Side-chain choices in a minibinder against a TM2 domain-containing protein

A surface made mostly of aliphatic and aromatic side chains poses a particular chemical problem: it offers few charges or hydrogen-bonding groups by which a partner can recognize it. The site considered here, on a TM2 domain-containing protein from Bacillota, is such a surface, and most of it lies on helices. The binder is a helical miniprotein of 73 residues. All structures and outcomes below are computed rather than measured, and come from evaluating the interface in predicted complexes.

Target sequence: MSMADREIVEPARPAPVQRPVQPVAPQPAPVAYNEKRYNKHVFVWVFTFLLGGLGIDRFVRGQVGLGILKLITCGGVGIWATVDWIIGLVKVYGSAYGQDEEVVFIDGKYSK

Starting binder sequence: SHEERERARRFFYRFADILKKRGVPPGVAEMIEATAESAPAVTVYHNLKVTLKDSDDPELRALVAEADALDNQ

Folding the sequences together gives this model.
């Protein structure tokens, strides 16, 4: 007359909270892939127009060598800086990013 | 050279017109036209053509090709 001995539930598994505690299967970022995003108006007017003579636009794109070259040449005596700014206008206000809020650079180049 | 400067000026005005068709704000297109009147206009024109030669915009590529043809006469 003992029904009680079948009530032992074993084991309440000490289930971890079932949040996968360990990192999920590794999601390695592609090593050869650099993406940088900026507000398109800030990029073309602040980084390229205002600060382009110092190469800042090239630095924020991840093109450090070109940024240094642009800096030591004073924006190519202003010519290189002006060309970069005009190209930026074409990208930001044209078909590539006209519908977007941000410009996107992949490996230093405009994504589109 | 006077001819080269005139070609550069026409290029910038046609370039600004193309940008307006693409929805570039008129004030921005006016800044492109102002570049045509600036002292370094010819130098900017030659460097800009190099970059625009590979543009994804076929109208801009056509503009550059026409400008290069005139420069080689």

In the starting model, the binder's first helix sets Phe15 against target Ile86 and Val90, and Leu19 against Val90. Val24 and Pro25, in the following loop, meet target Tyr93. From the second helix, Val28 reaches target Leu89 and Tyr93, Met31 reaches Trp45 and Trp85, and Ile32 reaches Ile86. Binder Pro40 and the third helix cover target Ile79, Thr82, Ile86 and Ile87. Each candidate is made from the best design so far and compared with it.

The candidate p.Val24Ile/p.Thr35Ile is expected to enhance affinity greatly. Binder position 24 keeps its contact with target Tyr93, now with one more carbon. In the second helix, Thr35 only grazes target Ile86, whereas Ile35 rests against it. Binder Val28 gains contact with target Trp45 and binder Ile32 with Trp85, while at target Val90 the binder's Leu60 comes in and Leu19 withdraws. Replacing a hydroxyl with hydrocarbon plausibly suits this nonpolar surface, but neither substitution can be credited alone. Both are carried forward.

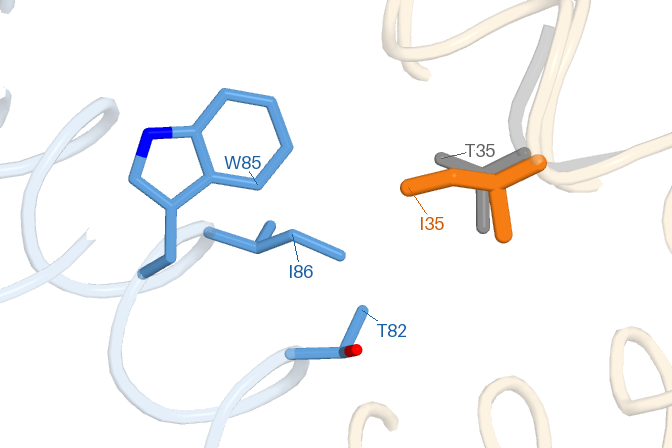
The p.Thr35Ile substitution near target Thr82, Trp85 and Ile86, with the old side chain in gray, the new one in orange and target residues in blue. Dashes in these pictures mark polar contacts in a single prediction; the text follows the consensus of the predictions, so the two can differ.

With p.Asn47Ile/p.Leu60Val, predicted affinity falls sharply. Beforehand, Asn47 in the binder's third helix lightly touches target Ile79 and Val83, and Leu60 in the fourth lies against target Val90. The variant cannot be placed reliably on the target, so its contacts are unknown. Valine may be too short to reach Val90, and a branched isoleucine may fit poorly at position 47, but this pair does not separate the two possibilities.

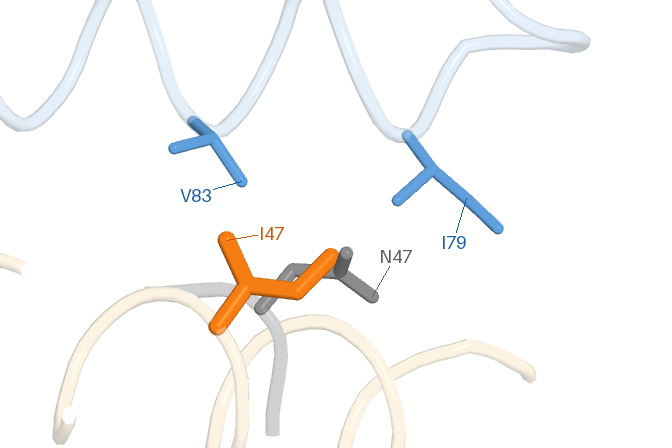
The p.Asn47Ile substitution beside target Ile79 and Val83.

The pair p.Val28Phe/p.Ile35Leu is predicted to be strongly deleterious. Both positions are in the binder's second helix, where Val28 contacts target Trp45 and Leu89, and Ile35 contacts target Ile86. No trustworthy arrangement of the new complex emerges. A phenyl ring may crowd a space that accommodates valine, and leucine, although it matches isoleucine in size, branches at a different carbon. Either change could disturb the fit.

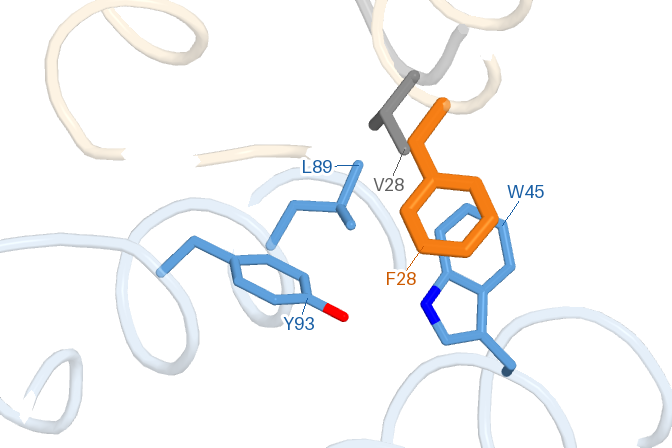
The p.Val28Phe substitution among target Trp45, Leu89 and Tyr93.

The single substitution p.Met31Trp is expected to reduce affinity greatly. From the second helix, binder Met31 touches an aromatic cluster formed by target Trp45, Phe49 and Trp85. Tryptophan retains Phe49 and Trp85 but loses Trp45, and neighboring binder Ile32 also parts from Trp85. A likely reading is that the long, flexible methionine adapts to the surrounding rings as a rigid indole cannot. A larger side chain does not necessarily reach more of the target.

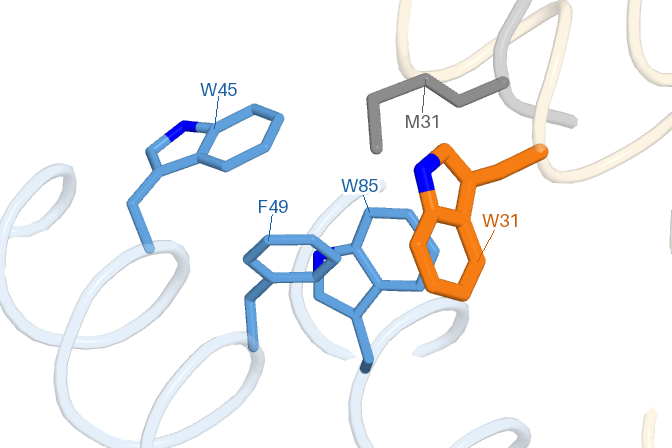
The p.Met31Trp substitution with target Trp45, Phe49 and Trp85.

In the binder's first helix, p.Arg22Val is predicted to be very harmful. Arg22 makes only a glancing contact with target Tyr93, and the valine variant has no dependable modelled position on the target. So slight a contact does not explain so large an effect.

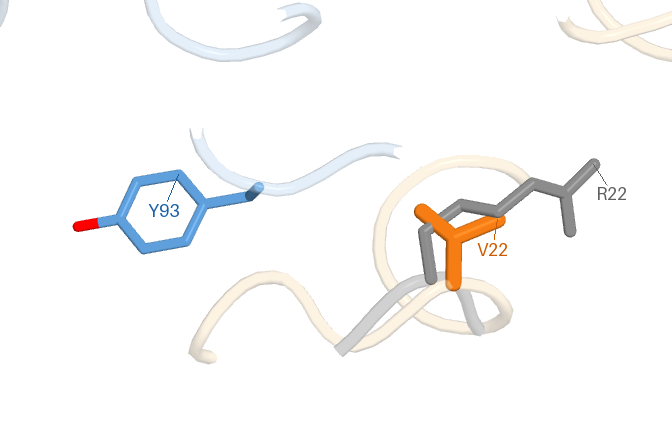
The p.Arg22Val substitution near target Tyr93.

Predicted affinity falls with p.Leu19Ser, in the same helix. Leucine and serine alike only brush target Val90, and the differences appear elsewhere. Binder Arg22 gains a backbone-to-backbone hydrogen bond with target Ser95, and binder Ile24 gains contact with target Val90 and Gly94. Meanwhile the binder's Val28, Met31 and Ile32 lose target Trp45, Phe49 and Trp85, respectively. Leucine may therefore help hold the binder so that its second helix meets the aromatic cluster, and the new hydrogen bond apparently does not compensate.

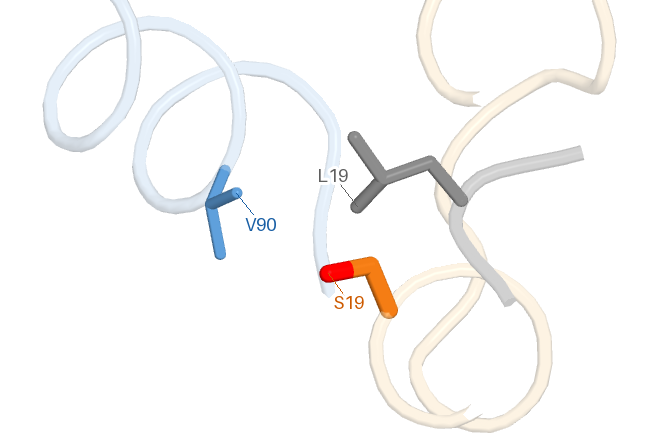
The p.Leu19Ser substitution near target Val90.

The candidate p.Val44Ile is predicted to be beneficial. At this position in the binder's third helix, both valine and isoleucine contact target Ile79 and Thr82. Since the partners are unchanged, the inference is that the extra carbon fills the same space more completely while preserving the branch next to the backbone. Ile44 joins Ile24 and Ile35 in the best design so far.

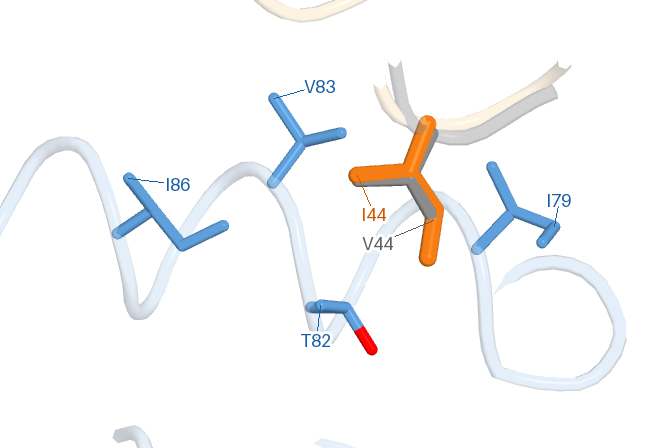
The p.Val44Ile substitution facing target Ile79, Thr82, Val83 and Ile86.

On its own, p.Leu60Val is expected to reduce affinity. Leu60 reaches from the binder's fourth helix to target Val90, which the shorter valine scarcely touches. Binder Ile35 also loses target Ile86, although binder Arg22 settles against target Tyr93. Reach seems to matter at position 60. This substitution may thus account for part of the earlier result with p.Asn47Ile, though the background now differs. Leucine stays.

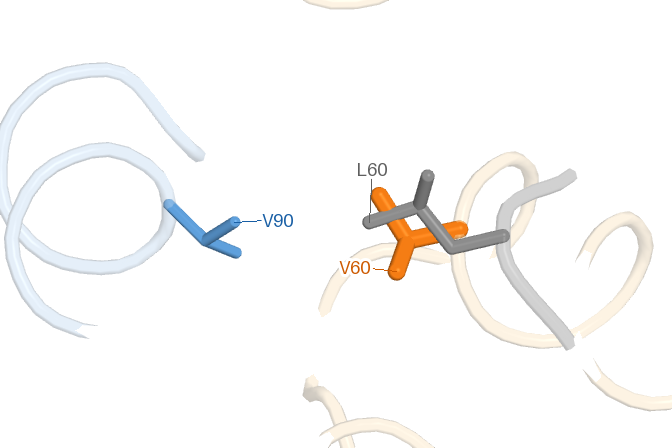
The p.Leu60Val substitution opposite target Val90.

With p.Thr51Asn, predicted affinity rises. Both residues lie against target Ile87 from the binder's third helix, and Asn47, a turn away, now makes fuller contact with target Val83. An amide is not an obvious partner for isoleucine, so the benefit may be indirect: removing threonine's branch near the backbone could let the helix sit differently. Asn51 is carried forward in the best design so far.

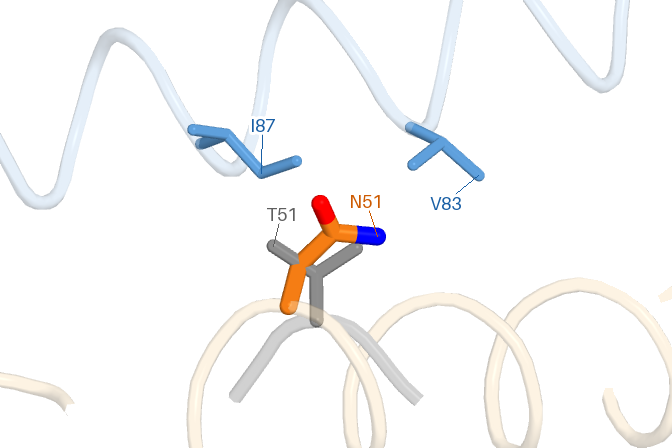
The p.Thr51Asn substitution with target Val83 and Ile87.

The combination p.Pro25Arg/p.Ile44Asn is predicted to be highly deleterious. In the current model, Pro25 in the binder loop lies against target Trp45 and Tyr93, and binder Ile44 against target Thr82. After the changes, the placement of the binder is too uncertain to interpret. Arginine replaces a compact ring with a flexible, charged chain, and asparagine puts an amide where added hydrocarbon was favored. Both are plausible liabilities, and their shares are unknown.

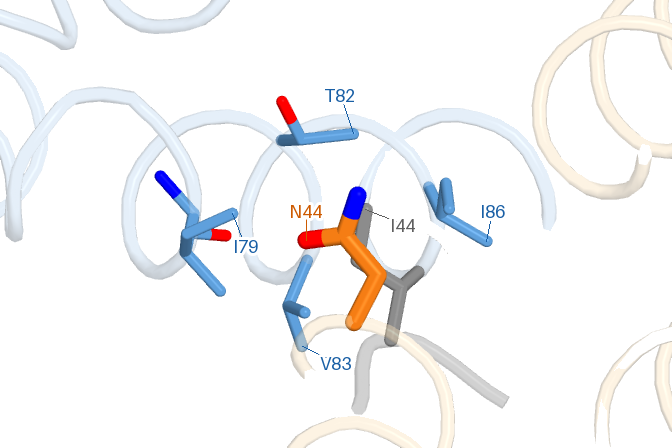
The p.Ile44Asn substitution facing target Ile79, Thr82, Val83 and Ile86.

Predicted affinity falls steeply with p.Val28Met/p.Met31Val, which swaps two side chains in the binder's second helix. Val28 contacts target Trp45, Trp85 and Leu89, whereas Met28 keeps the tryptophans but loses Leu89. Met31 contacts target Phe49 and Trp85, whereas Val31 reaches only Trp85. Neither loss is isolated here. Because the overall composition is unchanged, however, the result suggests that it matters where each nonpolar shape sits.

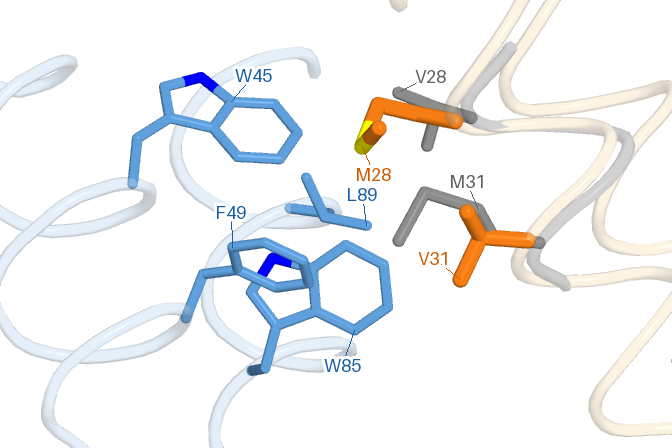
The p.Val28Met/p.Met31Val substitutions among target Trp45, Phe49, Trp85 and Leu89.

The candidate p.Arg22Ile/p.Ser55Leu is predicted to be neutral. Binder Ile22 lies against target Tyr93, as arginine does in the best design so far, and loop residue Leu55 engages target Val90, which serine hardly reaches. Binder Ile32 gains target Trp85 and Ile86, but binder Asn47 loses Val83 and binder Leu52 loses Val90. Gains and losses may offset each other, with one leucine simply taking over from another. The pair is not retained.

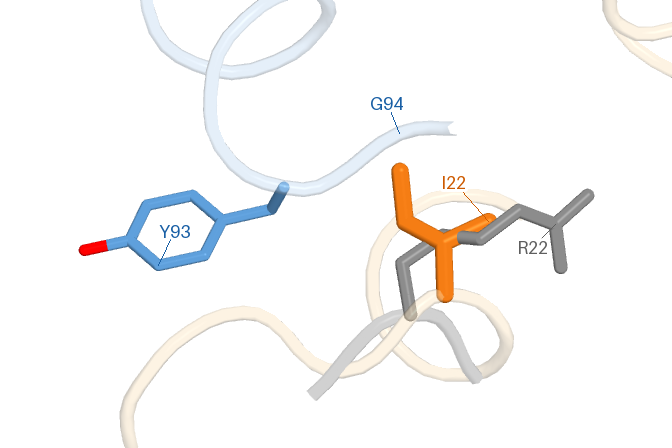
The p.Arg22Ile substitution beside target Tyr93 and Gly94.

In the loop before the binder's third helix, p.Pro40Gln leaves predicted affinity about the same. Proline and glutamine both contact target Ile79. The methylene groups of glutamine may supply much the same surface as the proline ring. The design keeps Pro40.

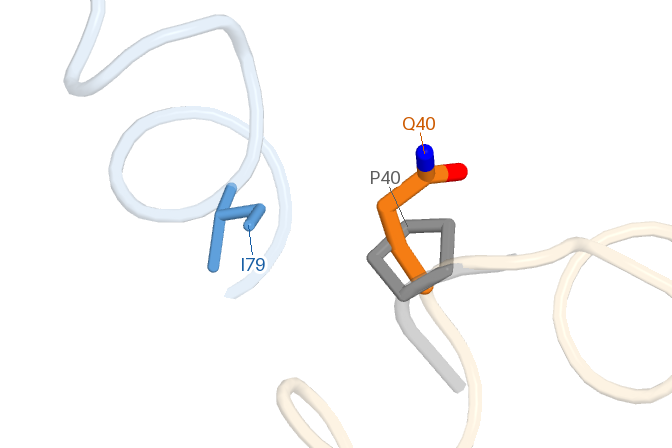
The p.Pro40Gln substitution next to target Ile79.

The substitution p.Phe15Val is predicted to be harmless, with no clear gain. Phe15 in the binder's first helix covers target Ile86 and Val90, while valine merely skims Ile86. Binder Leu19 moves into contact with Val90 and binder Arg22 with target Gly94, as binder Leu52 loses Val90. Repacking by neighbors may make up for the missing ring, so a prominent contact need not be an essential one. Phe15 remains.

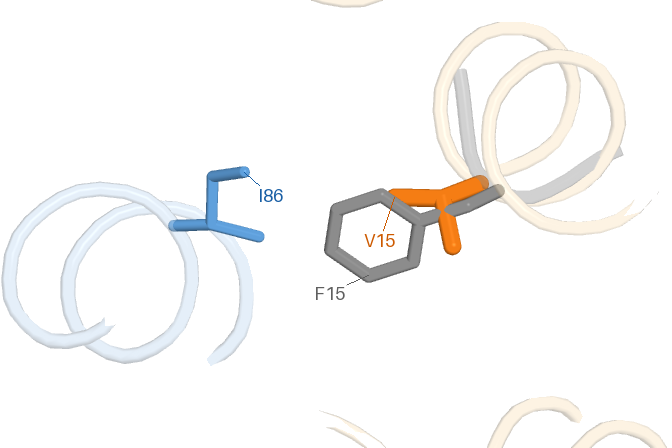
The p.Phe15Val substitution near target Ile86, with the old binder superimposed on the new pose.

Predicted affinity is essentially unchanged by p.Leu52Ile. Leu52, in the binder's third helix, rests against target Val90, and isoleucine makes only marginal contact there. As in other neutral candidates that lose it, this contact appears dispensable, perhaps because other binder side chains also cover Val90. The substitution is not carried forward.

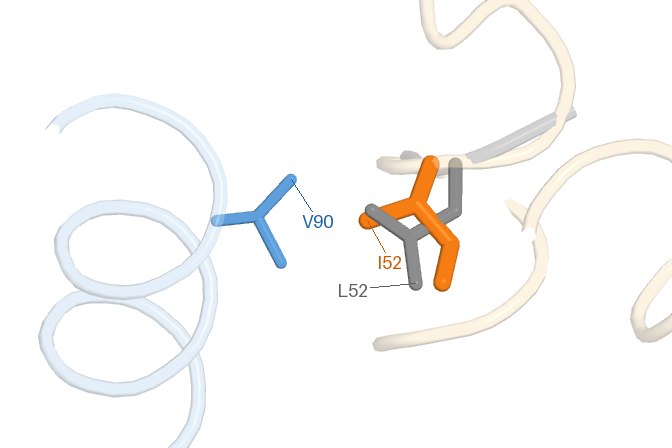
The p.Leu52Ile substitution beside target Val90.

The candidate p.Arg22Asn is predicted to be neutral. Arginine's contact with target Tyr93 gives way to a light touch on Tyr93 and Gly94, while binder Ile32 gains target Trp85 and Ile86. Arg22 stays, although neither its charge nor its length seems necessary in this background. Since the similarly branched isoleucine is tolerated alongside Leu55, the large penalty for valine in an earlier background remains unexplained.

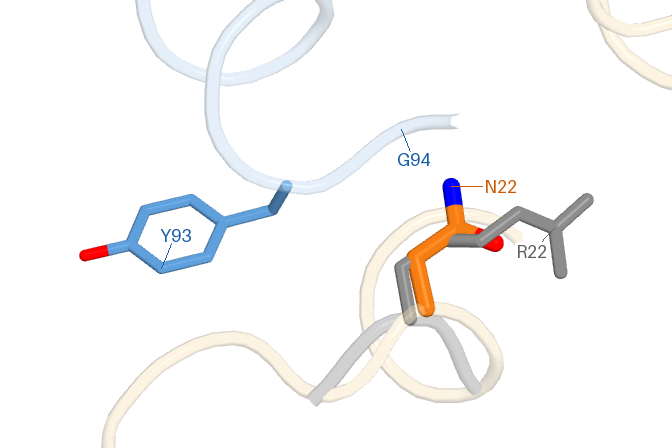
The p.Arg22Asn substitution beside target Tyr93 and Gly94.

The best design of the series is p.Val24Ile/p.Thr35Ile/p.Val44Ile/p.Thr51Asn. Its predicted affinity is far above that of the starting design, and its interface is modelled with confidence.

Final binder sequence: SHEERERARRFFYRFADILKKRGIPPGVAEMIEAIAESAPAVTIYHNLKVNLKDSDDPELRALVAEADALDNQ

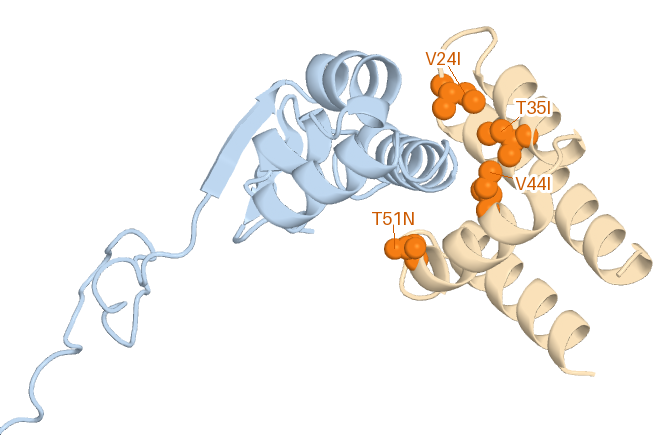
The whole final complex, with the target in pale blue, the binder in pale orange and the side chains that differ from the start as orange spheres.

The predictions favor a largely nonpolar binder face whose side chains are matched to the target in shape. Around target Trp45, Phe49, Trp85 and Leu89, they favor a compact valine at binder position 28 and a flexible methionine at 31, with binder Ile24 and Pro25 covering target Tyr93. They favor isoleucines at binder positions 35 and 44, both against target Thr82 in the final model, although only the benefit of Ile44 is isolated. Binder Leu48, which is never varied, covers target Ile86. Polar residues also have a place, with binder Asn47 on target Val83 and Asn51, preferred to threonine, on target Ile87. Leucine is favored at binder position 60, apparently for its reach to target Val90, and at 19, probably as indirect support.

Binder positions 15, 40 and 52 tolerate the replacements tried, and position 22 tolerates some but not valine. The predictions argue against tryptophan at 31, serine at 19 and valine at 60. On the less specific evidence of paired substitutions, they also argue against enlarging residue 28, shortening residue 31, and putting charged or polar side chains at 25 and 44.